The target was a PadR-family transcription regulator from Alphaproteobacteria, possibly just one domain of the full protein.

Target sequence: MLTELEGSVLSELHHRGRQTAFQVRRSFSNSPSIEWRGSAGAVYPAIKRLERDGLIAAEAKGDGRATRLLSVTTAGVEAMMQWACDPARAASVGIDPFRMRAGIWMQLEGARRAEVFTAVRQELLEGLERLAGFSRHGDAIERASVDLSLRLQRARLDWLDAAAAGED

Starting binder, a 79-residue minibinder: SSNLTDREVARKLDVYASEIRRAYDDSELVLNNFFGVLDDPEFSAYRDRFLAFRREMEERGVSYDSYFDLIRDFIETLQ

Folding the sequences together gives this model.
Amino acid sequence: MLTELEGSVLSELHHRGRQTAFQVRRSFSNSPSIEWRGSAGAVYPAIKRLERDGLIAAEAKGDGRATRLLSVTTAGVEAMMQWACDPARAASVGIDPFRMRAGIWMQLEGARRAEVFTAVRQELLEGLERLAGFSRHGDAIERASVDLSLRLQRARLDWLDAAAAGED
Amino acid sequence: SSNLTDREVARKLDVYASEIRRAYDDSELVLNNFFGVLDDPEFSAYRDRFLAFRREMEERGVSYDSYFDLIRDFIETLQ
């Protein structure tokens, strides 16, 4: 059974094609998600496991160097599709930075809570601008992913504004 | 593109080389993955320096037990 990181690595390779392990790592370290950026250090072990299991293959770049280019195997595509299409995993309530923090925020003294909400709101607005710019030249897969991210961030913004207005 | 000092590059390369080494015991796989790092445009200015360092060590008769040790010594030259 693939981990979320392993599924994501297969998806990145499948989407972007042959690339080095470092290019895969760079995708994670450039993610708009702090959590996925934090996972960049686990990319090489994930690639090793996927290669061991026959889900990715490596070949020489062909430029007289020993550089390895990775690609997804037929078995890797099948595993990725099973992972992506598993409804129980796809619909799971995942780790969400707001969900994990919201109870704590509502316990803060009002002036402190207002300061936190203002700062978080500013980060959300700046992130929305970055995501909007990020998707302008993406392909259909990239646009679908970024559109979902924009919708989720707008929902967080709406929750934050409602919580601030209704203050308990 | 490359506003980083040699010391800043050394810190980044040390992180990436260490991640590769923790993942792979095979010395040749460590080297091959490290070339993937140096082929990136961010580090391309250091790729030729690494190759020159490797040639210099060979000319001087320096023997390494593993390519990770060669990589580590190269990174030390950037500090």
């Amino acid at each position: 059974m693939l981990t979320e990181l392993e599924g994501s690595v297969l998806s990145e390779l499948h989407h972007r094609g042959r690339q080095t392990a470092f290019q895969v790592r760079r995708s994670f370290s450039n993610s708009p998600s702090i959590e996925w950026r934090g996972s960049a250090g686990a990319v090489y072990p994930a690639i090793k496991r996927l290669e061991r299991d026959g889900l990715i293959a490596a070949e020489a770049k062909g430029d007289g160097r020993a550089t390895r280019l990775l690609s997804v195997t037929t078995a890797g595509v099948e595993a990725m599709m099973q992972w992506a299409c598993d409804p129980a995993r796809a619909a799971s309530v995942g780790i969400d930075p707001f969900r994990m923090r919201a109870g704590i925020w509502m316990q803060l003294e009002g002036a402190r809570r207002a300061e936190v909400f203002t700062a978080v709101r500013q980060e959300l607005l700046e992130g929305l601008e970055r995501l909007a710019g990020f998707s302008r030249h993406g392909d259909a897969i990239e646009r679908a992913s970024v559109d979902l991210s924009l919708r989720l961030q707008r929902a967080r913004l709406d929750w934050l504004d409602a919580a601030a207005a209704g203050e308990d | 593109s490359s506003n980083l000092t040699d010391r800043e590059v050394a810190r980044k390369l040390d992180v990436y080389a260490s991640e590769i080494r923790r993942a792979y015991d095979d010395s040749e796989l460590v080297l091959n993955n490290f070339f993937g790092v140096l082929d990136d445009p961010e580090f391309s200015a250091y790729r030729d320096r690494f190759l020159a360092f490797r040639r210099e060590m060979e000319e001087r008769g320096v023997s390494y037990d593993s390519y990770f040790d060669l990589i580590r010594d190269f990174i030390e030259t950037l500090q």

The site on the target combined helical surface, including Phe22, Arg25, Arg26, Tyr44 and Lys48, with a loop-and-strand stretch from Lys61 to Arg68. All structures and binding effects here were computed from modelled interfaces, and none was measured. Each trial mutated the template, meaning the best design up to that point.

## Trial 1: E19L+L29F+D39E+E42S

Against the starting template, E19L+L29F+D39E+E42S was computed to be strongly negative for binding. The binder's Glu19 and Glu42 had formed salt bridges with target Arg25 and Arg26, which leucine and serine cannot do. The other mutations enlarged residues facing target Arg68 and Lys61. No reliable pose emerged to show which mattered.

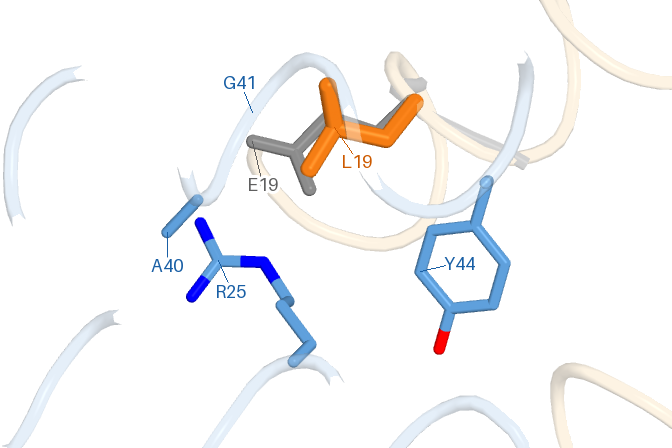
E19L overlaid on the earlier pose near target Arg25 and Tyr44, with the old side chain gray, the new one orange and target residues blue. Dashes in these pictures mark polar contacts in a single prediction; a bond that most other predictions lack is treated as absent in the text.

## Trial 2: E19Y+F35L

With E19Y+F35L, the predicted complex was much weaker and its arrangement uncertain. The binder's Phe35 had only grazed target Thr67, so suspicion fell on replacing Glu19 with a bulky, neutral ring beside target Arg25 and Gly41.

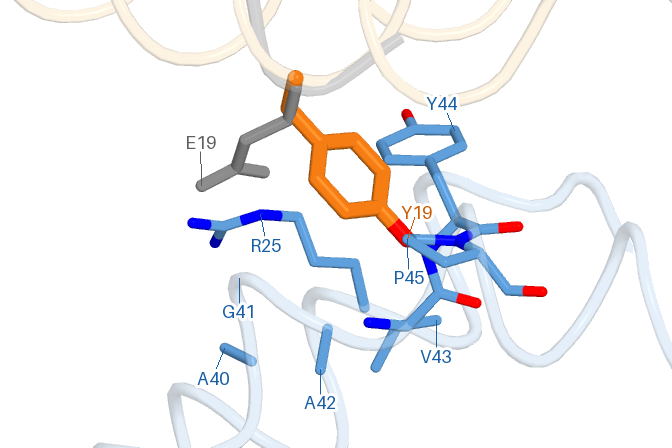
E19Y overlaid on the earlier pose near target Arg25, Gly41 and Tyr44.

## Trial 3: E19A+Y24F

The modelled interaction suffered badly under E19A+Y24F, leaving no trustworthy pose. Alanine removed the binder's charge at position 19 without adding bulk, suggesting that crowding alone was not the problem. However, binder Tyr24, which lay against target Lys48, also lost its hydroxyl.

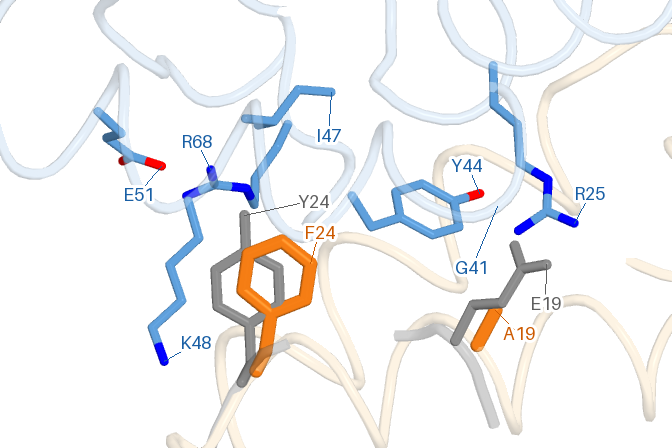
Y24F and E19A with target Arg25, Tyr44 and Lys48.

## Trial 4: G36D+V37I

Under G36D+V37I, predicted affinity held about steady. In the binder's second helix, Gly36 had scarcely reached the target, whereas Asp36 packed against target Thr20 and hydrogen-bonded to the Arg68 backbone. Ile37 kept valine's contact with target Phe22. Binder Asp39 lost its salt bridge to target Lys61, perhaps cancelling the gain, and the template stayed unchanged.

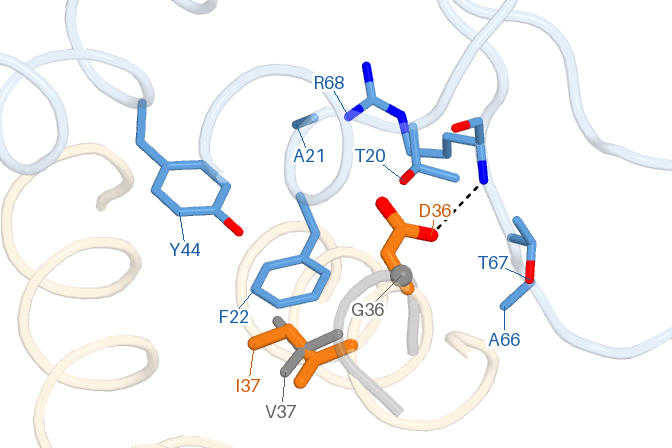
G36D and V37I with target Thr20, Phe22 and Arg68.

## Trial 5: V15E+Y24Q+N32L+F35H

V15E+Y24Q+N32L+F35H sent predicted affinity sharply down. The binder's Val15 and Phe35 had been marginal contacts, while Tyr24 rested on target Lys48 and Asn32 on Ala66 and Arg68. Losing the tyrosine ring may have hurt, but without a dependable pose the cause remained open.

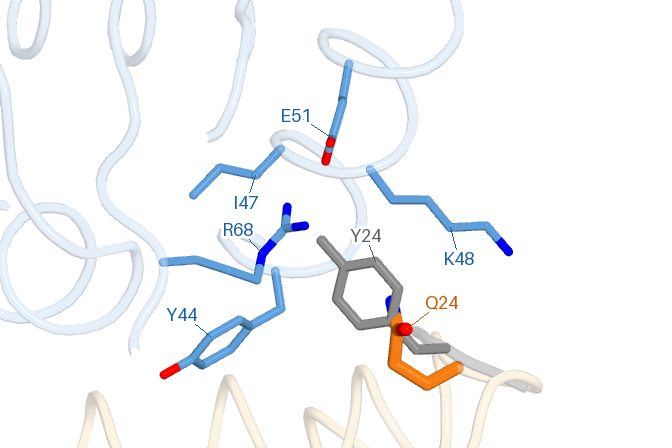
Y24Q overlaid on the earlier pose near target Tyr44 and Lys48.

## Trial 6: E19F+R47K

E19F+R47K was predicted to be highly unfavorable and gave no convincing pose. Phenylalanine again removed the binder's acidic partner for target Arg25. Lysine at binder position 47 preserved a positive charge that had sat close to target Arg65, so it offered no obvious relief from repulsion.

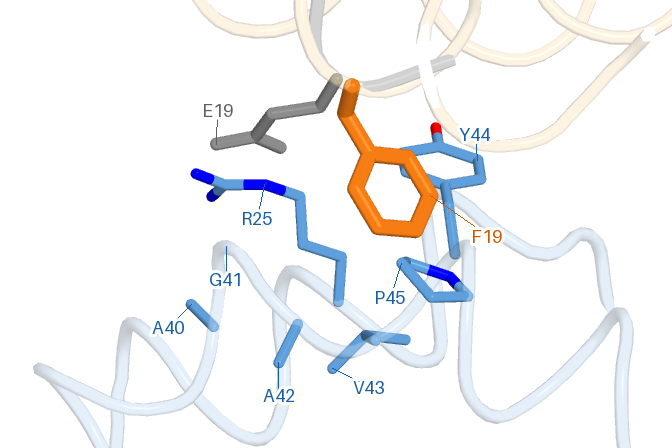
E19F overlaid on the earlier pose near target Arg25, Gly41 and Tyr44.

## Trial 7: R47Y+V62I

Compared with the template, R47Y+V62I was computed to be positive for binding. Tyr47, in the binder's third helix, still packed against target Arg65, but shed the like charge and hydrogen-bonded to the Ala66 backbone. Binder Phe35 and Asp39 also gained packing against that target loop.

Position 62 made no lasting target contact before or after, so tyrosine was the likelier, though unisolated, cause. Both mutations entered the template.

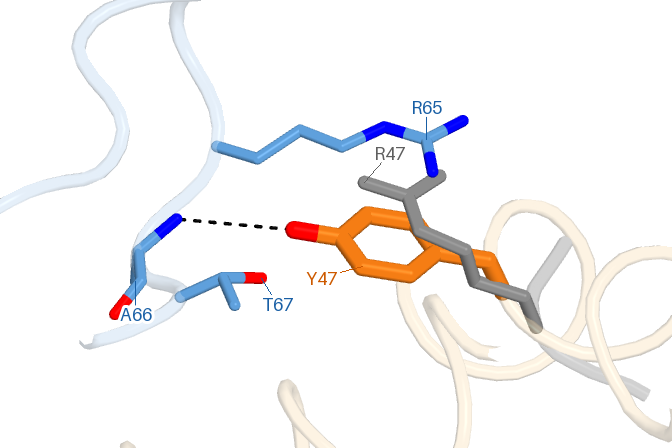
R47Y with target Arg65, Ala66 and Thr67.

## Trial 8: V37E+D40E

Introducing V37E+D40E made the predicted complex far weaker, with no settled pose. Binder Val37 and Asp40 had both touched target Phe22, and Asp40 also paired with Arg26. A charge against the aromatic ring was probably costly, and the longer acid at position 40 may have fitted poorly.

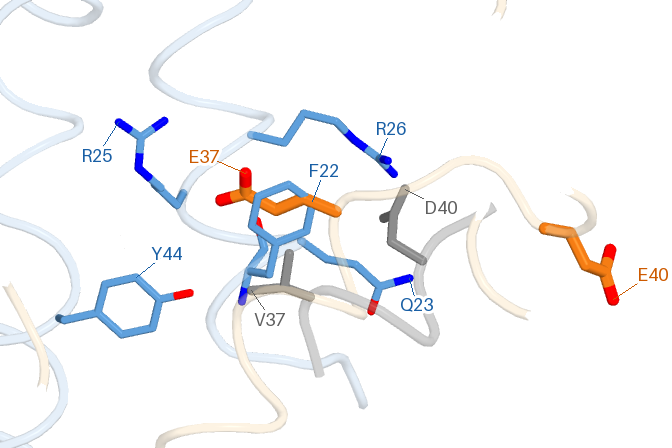
D40E and V37E overlaid on the earlier pose near target Phe22 and Arg26.

## Trial 9: Y16F+F43V

The predicted interaction suffered heavily with Y16F+F43V, and the binder could not be placed reliably. Its Tyr16 had lain against target Phe22 and Arg25, and its Phe43 against Phe22. Position 16 lost only a hydroxyl, so shrinking Phe43 seemed the more likely way to have loosened that packing.

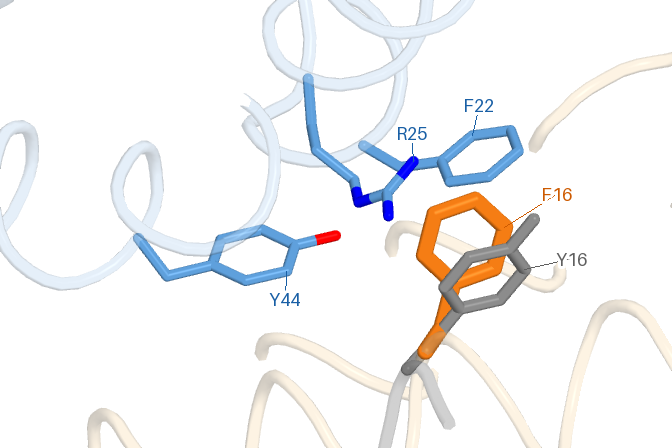
Y16F with target Phe22, Arg25 and Tyr44.

## Trial 10: N32D+G36K

Under N32D+G36K, expected affinity fell steeply and the pose became uncertain. Binder Asn32 had packed against target Arg68, yet offering that arginine an acid did not rescue the pair. Position 36 had accepted aspartate earlier, so lysine may have been too long, or unsuitably charged for this basic neighborhood.

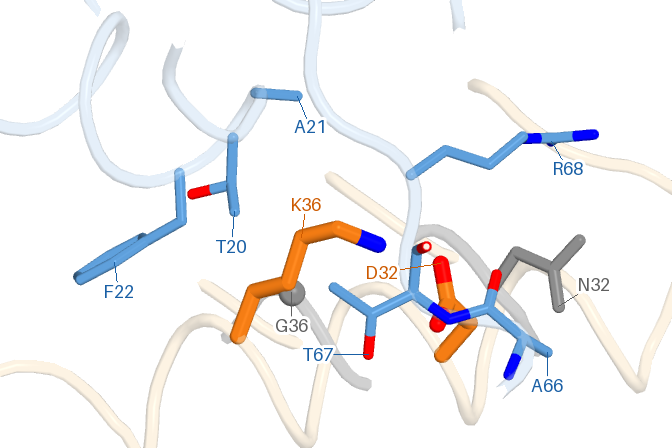
G36K and N32D with target Thr20, Thr67 and Arg68.

## Trial 11: G36L+D39A

G36L+D39A brought a large drop in predicted binding and no credible pose. The binder's Asp39 had made salt bridges to target Lys61 and Arg65 and a hydrogen bond to Thr67, none of which an alanine side chain can supply. Leucine at binder position 36 also lacked the polar group that aspartate had used there.

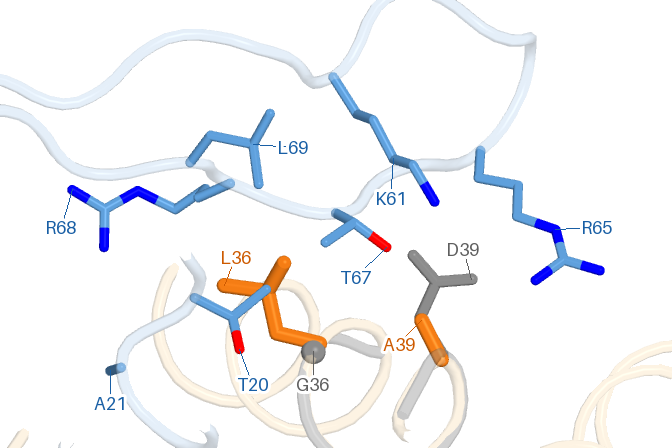
D39A and G36L overlaid on the earlier pose near target Lys61, Arg65 and Thr67.

## Trial 12: Y16I+N32L

Y16I+N32L was predicted to be favorable. Binder Tyr16 had touched target Phe22 and Arg25, whereas Ile16 lay against Phe22 and Tyr44, a natural setting for a branched hydrocarbon. Leu32 kept asparagine's contact with target Arg68 and added Ala66.

Better nonpolar packing plausibly outweighed the loss of binder Tyr47's backbone hydrogen bond, and both mutations were carried forward. N32L had also appeared in trial 5, a reminder that a group's result need not apply to each member.

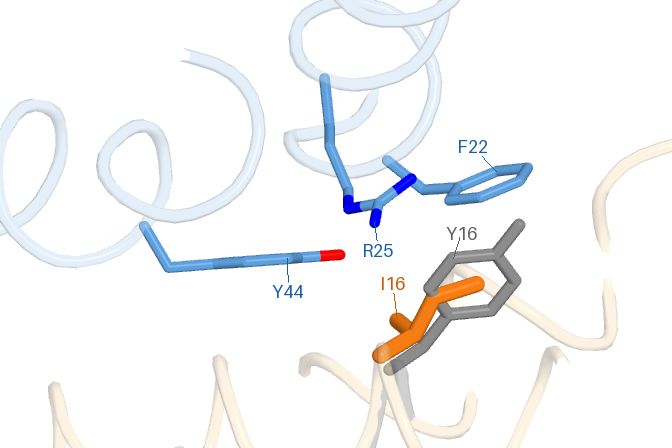
Y16I with target Phe22, Arg25 and Tyr44.

## Trial 13: R22H+N33L+V37K+D40V

Relative to the template, R22H+N33L+V37K+D40V was computed to be deeply negative for binding, with no clear pose. Binder Arg22 had no steady target contact, but Asn33 had packed against target Tyr44. The likeliest liabilities were putting lysine against target Phe22 and removing the acid that paired with Arg26.

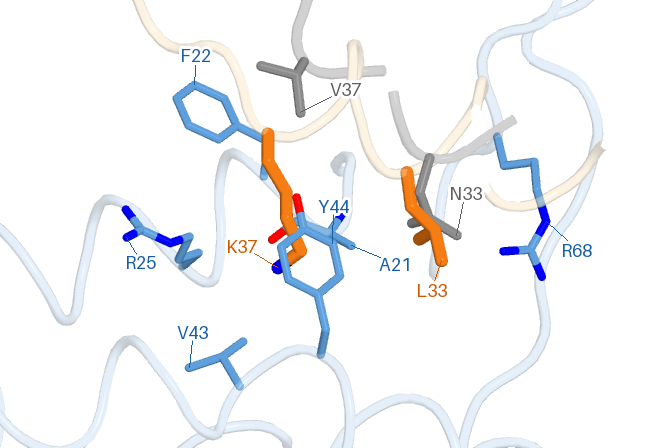
N33L and V37K overlaid on the earlier pose near target Phe22 and Tyr44.

## Trial 14: R22A+F35Y+A45G+R60K

With R22A+F35Y+A45G+R60K, the predicted complex was tighter. Binder Tyr35 touched target Ala66 as phenylalanine had, and the other mutated positions stayed out of regular contact. Elsewhere, binder Tyr47 regained its hydrogen bond to the Ala66 backbone, and Asp48 formed a salt bridge with target Arg65.

The benefit may therefore have been indirect, and no single mutation could be credited. All four joined the template.

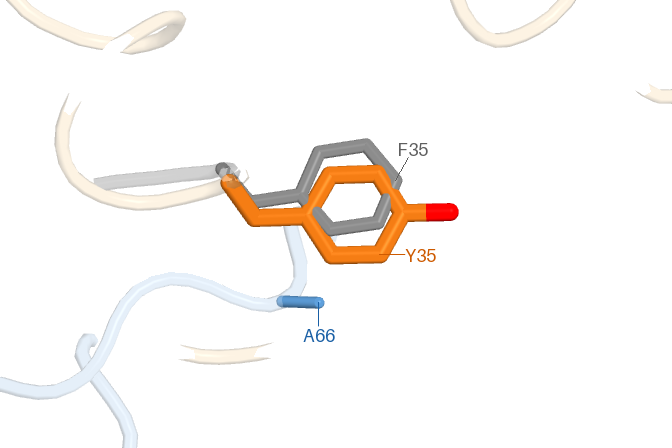
F35Y with target Ala66.

## Trial 15: D39E+E42A

The modelled interaction suffered greatly under D39E+E42A. Binder Glu39 retained aspartate's salt bridges to target Lys61 and Arg65, its hydrogen bond to Thr67 and its proximity to the like-charged Asp63. Ala42, however, lost glutamate's salt bridge to target Arg26, making that the more likely source of the decline.

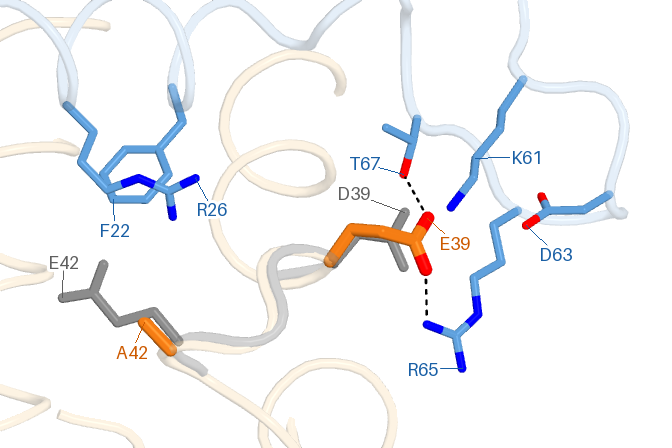
D39E and E42A with target Arg26, Lys61, Arg65 and Thr67.

## Trial 16: A23H+Y47L

Under A23H+Y47L, predicted affinity dropped a long way, and no reliable pose remained. Binder Ala23 had nestled against target Tyr44 and Pro45, with a backbone hydrogen bond to Lys48, and histidine may not have fitted. Leucine at binder position 47 also lacked tyrosine's ring and hydroxyl for engaging target Arg65 and Ala66.

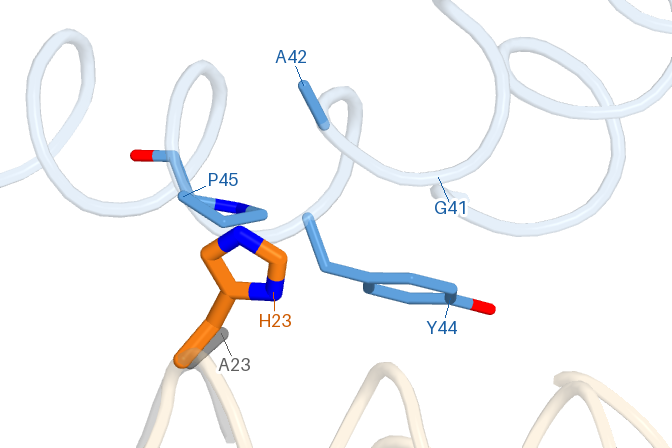
A23H overlaid on the earlier pose near target Tyr44 and Pro45.

## Trial 17: E19N+L29Q

E19N+L29Q pushed computed binding far down. Binder Asn19 touched target Tyr44 instead of pairing with Arg25, and Gln29 lost leucine's faint contact with Arg68. Binder Asp40 gained a hydrogen bond to target Gln23, but Ile16 and Asn33 came off Tyr44, and Leu32 off Arg68. Even a polar replacement for Glu19 thus coincided with looser packing.

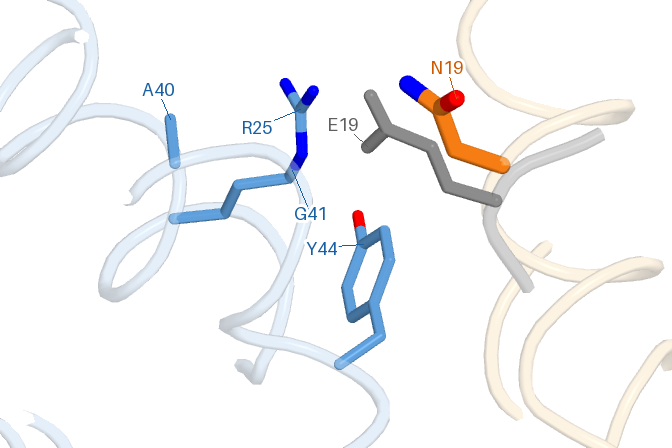
E19N with target Arg25, Gly41 and Tyr44.

## What the predictions favor

The best design came from trial 14 and carried Y16I+R22A+N32L+F35Y+A45G+R47Y+R60K+V62I. It was predicted to bind far better than the start, with a confidently modelled interface.

Final sequence: SSNLTDREVARKLDVIASEIRAAYDDSELVLLNFYGVLDDPEFSGYYDRFLAFRREMEEKGISYDSYFDLIRDFIETLQ

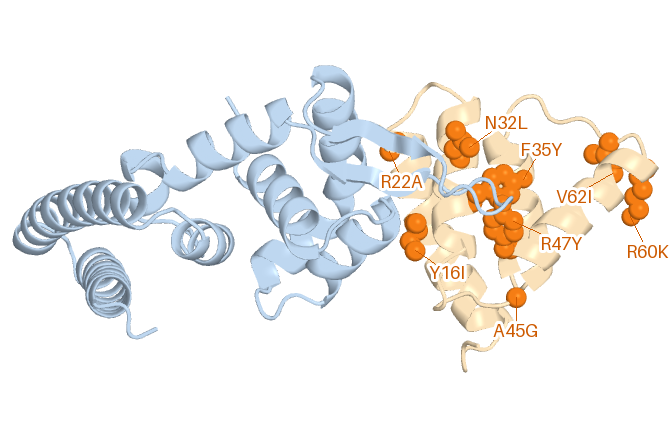
The final complex, with the target pale blue, the binder pale orange and side chains that differ from the start as orange spheres.

The predictions favored binder acids facing the target's basic residues: Glu19 for Arg25, Asp40 and Glu42 for Arg26, Asp39 for Lys61 and Arg65, and Asp48 for Arg65. Every variant that replaced Glu19 fared far worse, although it was never changed alone.

Around target Phe22 and Tyr44, they favored nonpolar binder residues, namely Ile16, Ile20, Phe43, valine or isoleucine at 37, and a small Ala23, with Asn33 and Tyr24 retained alongside. Along target Arg65 to Arg68, they preferred uncharged packing from binder Leu32, Tyr35 and Tyr47, the last also supplying a backbone hydrogen bond.

The changes to avoid, as far as grouped mutations could show, were neutralizing the binder's interface acids, charging position 37, enlarging Ala23, shrinking Phe43, placing lysine or leucine at 36, and leaving a positive charge at 47 beside target Arg65.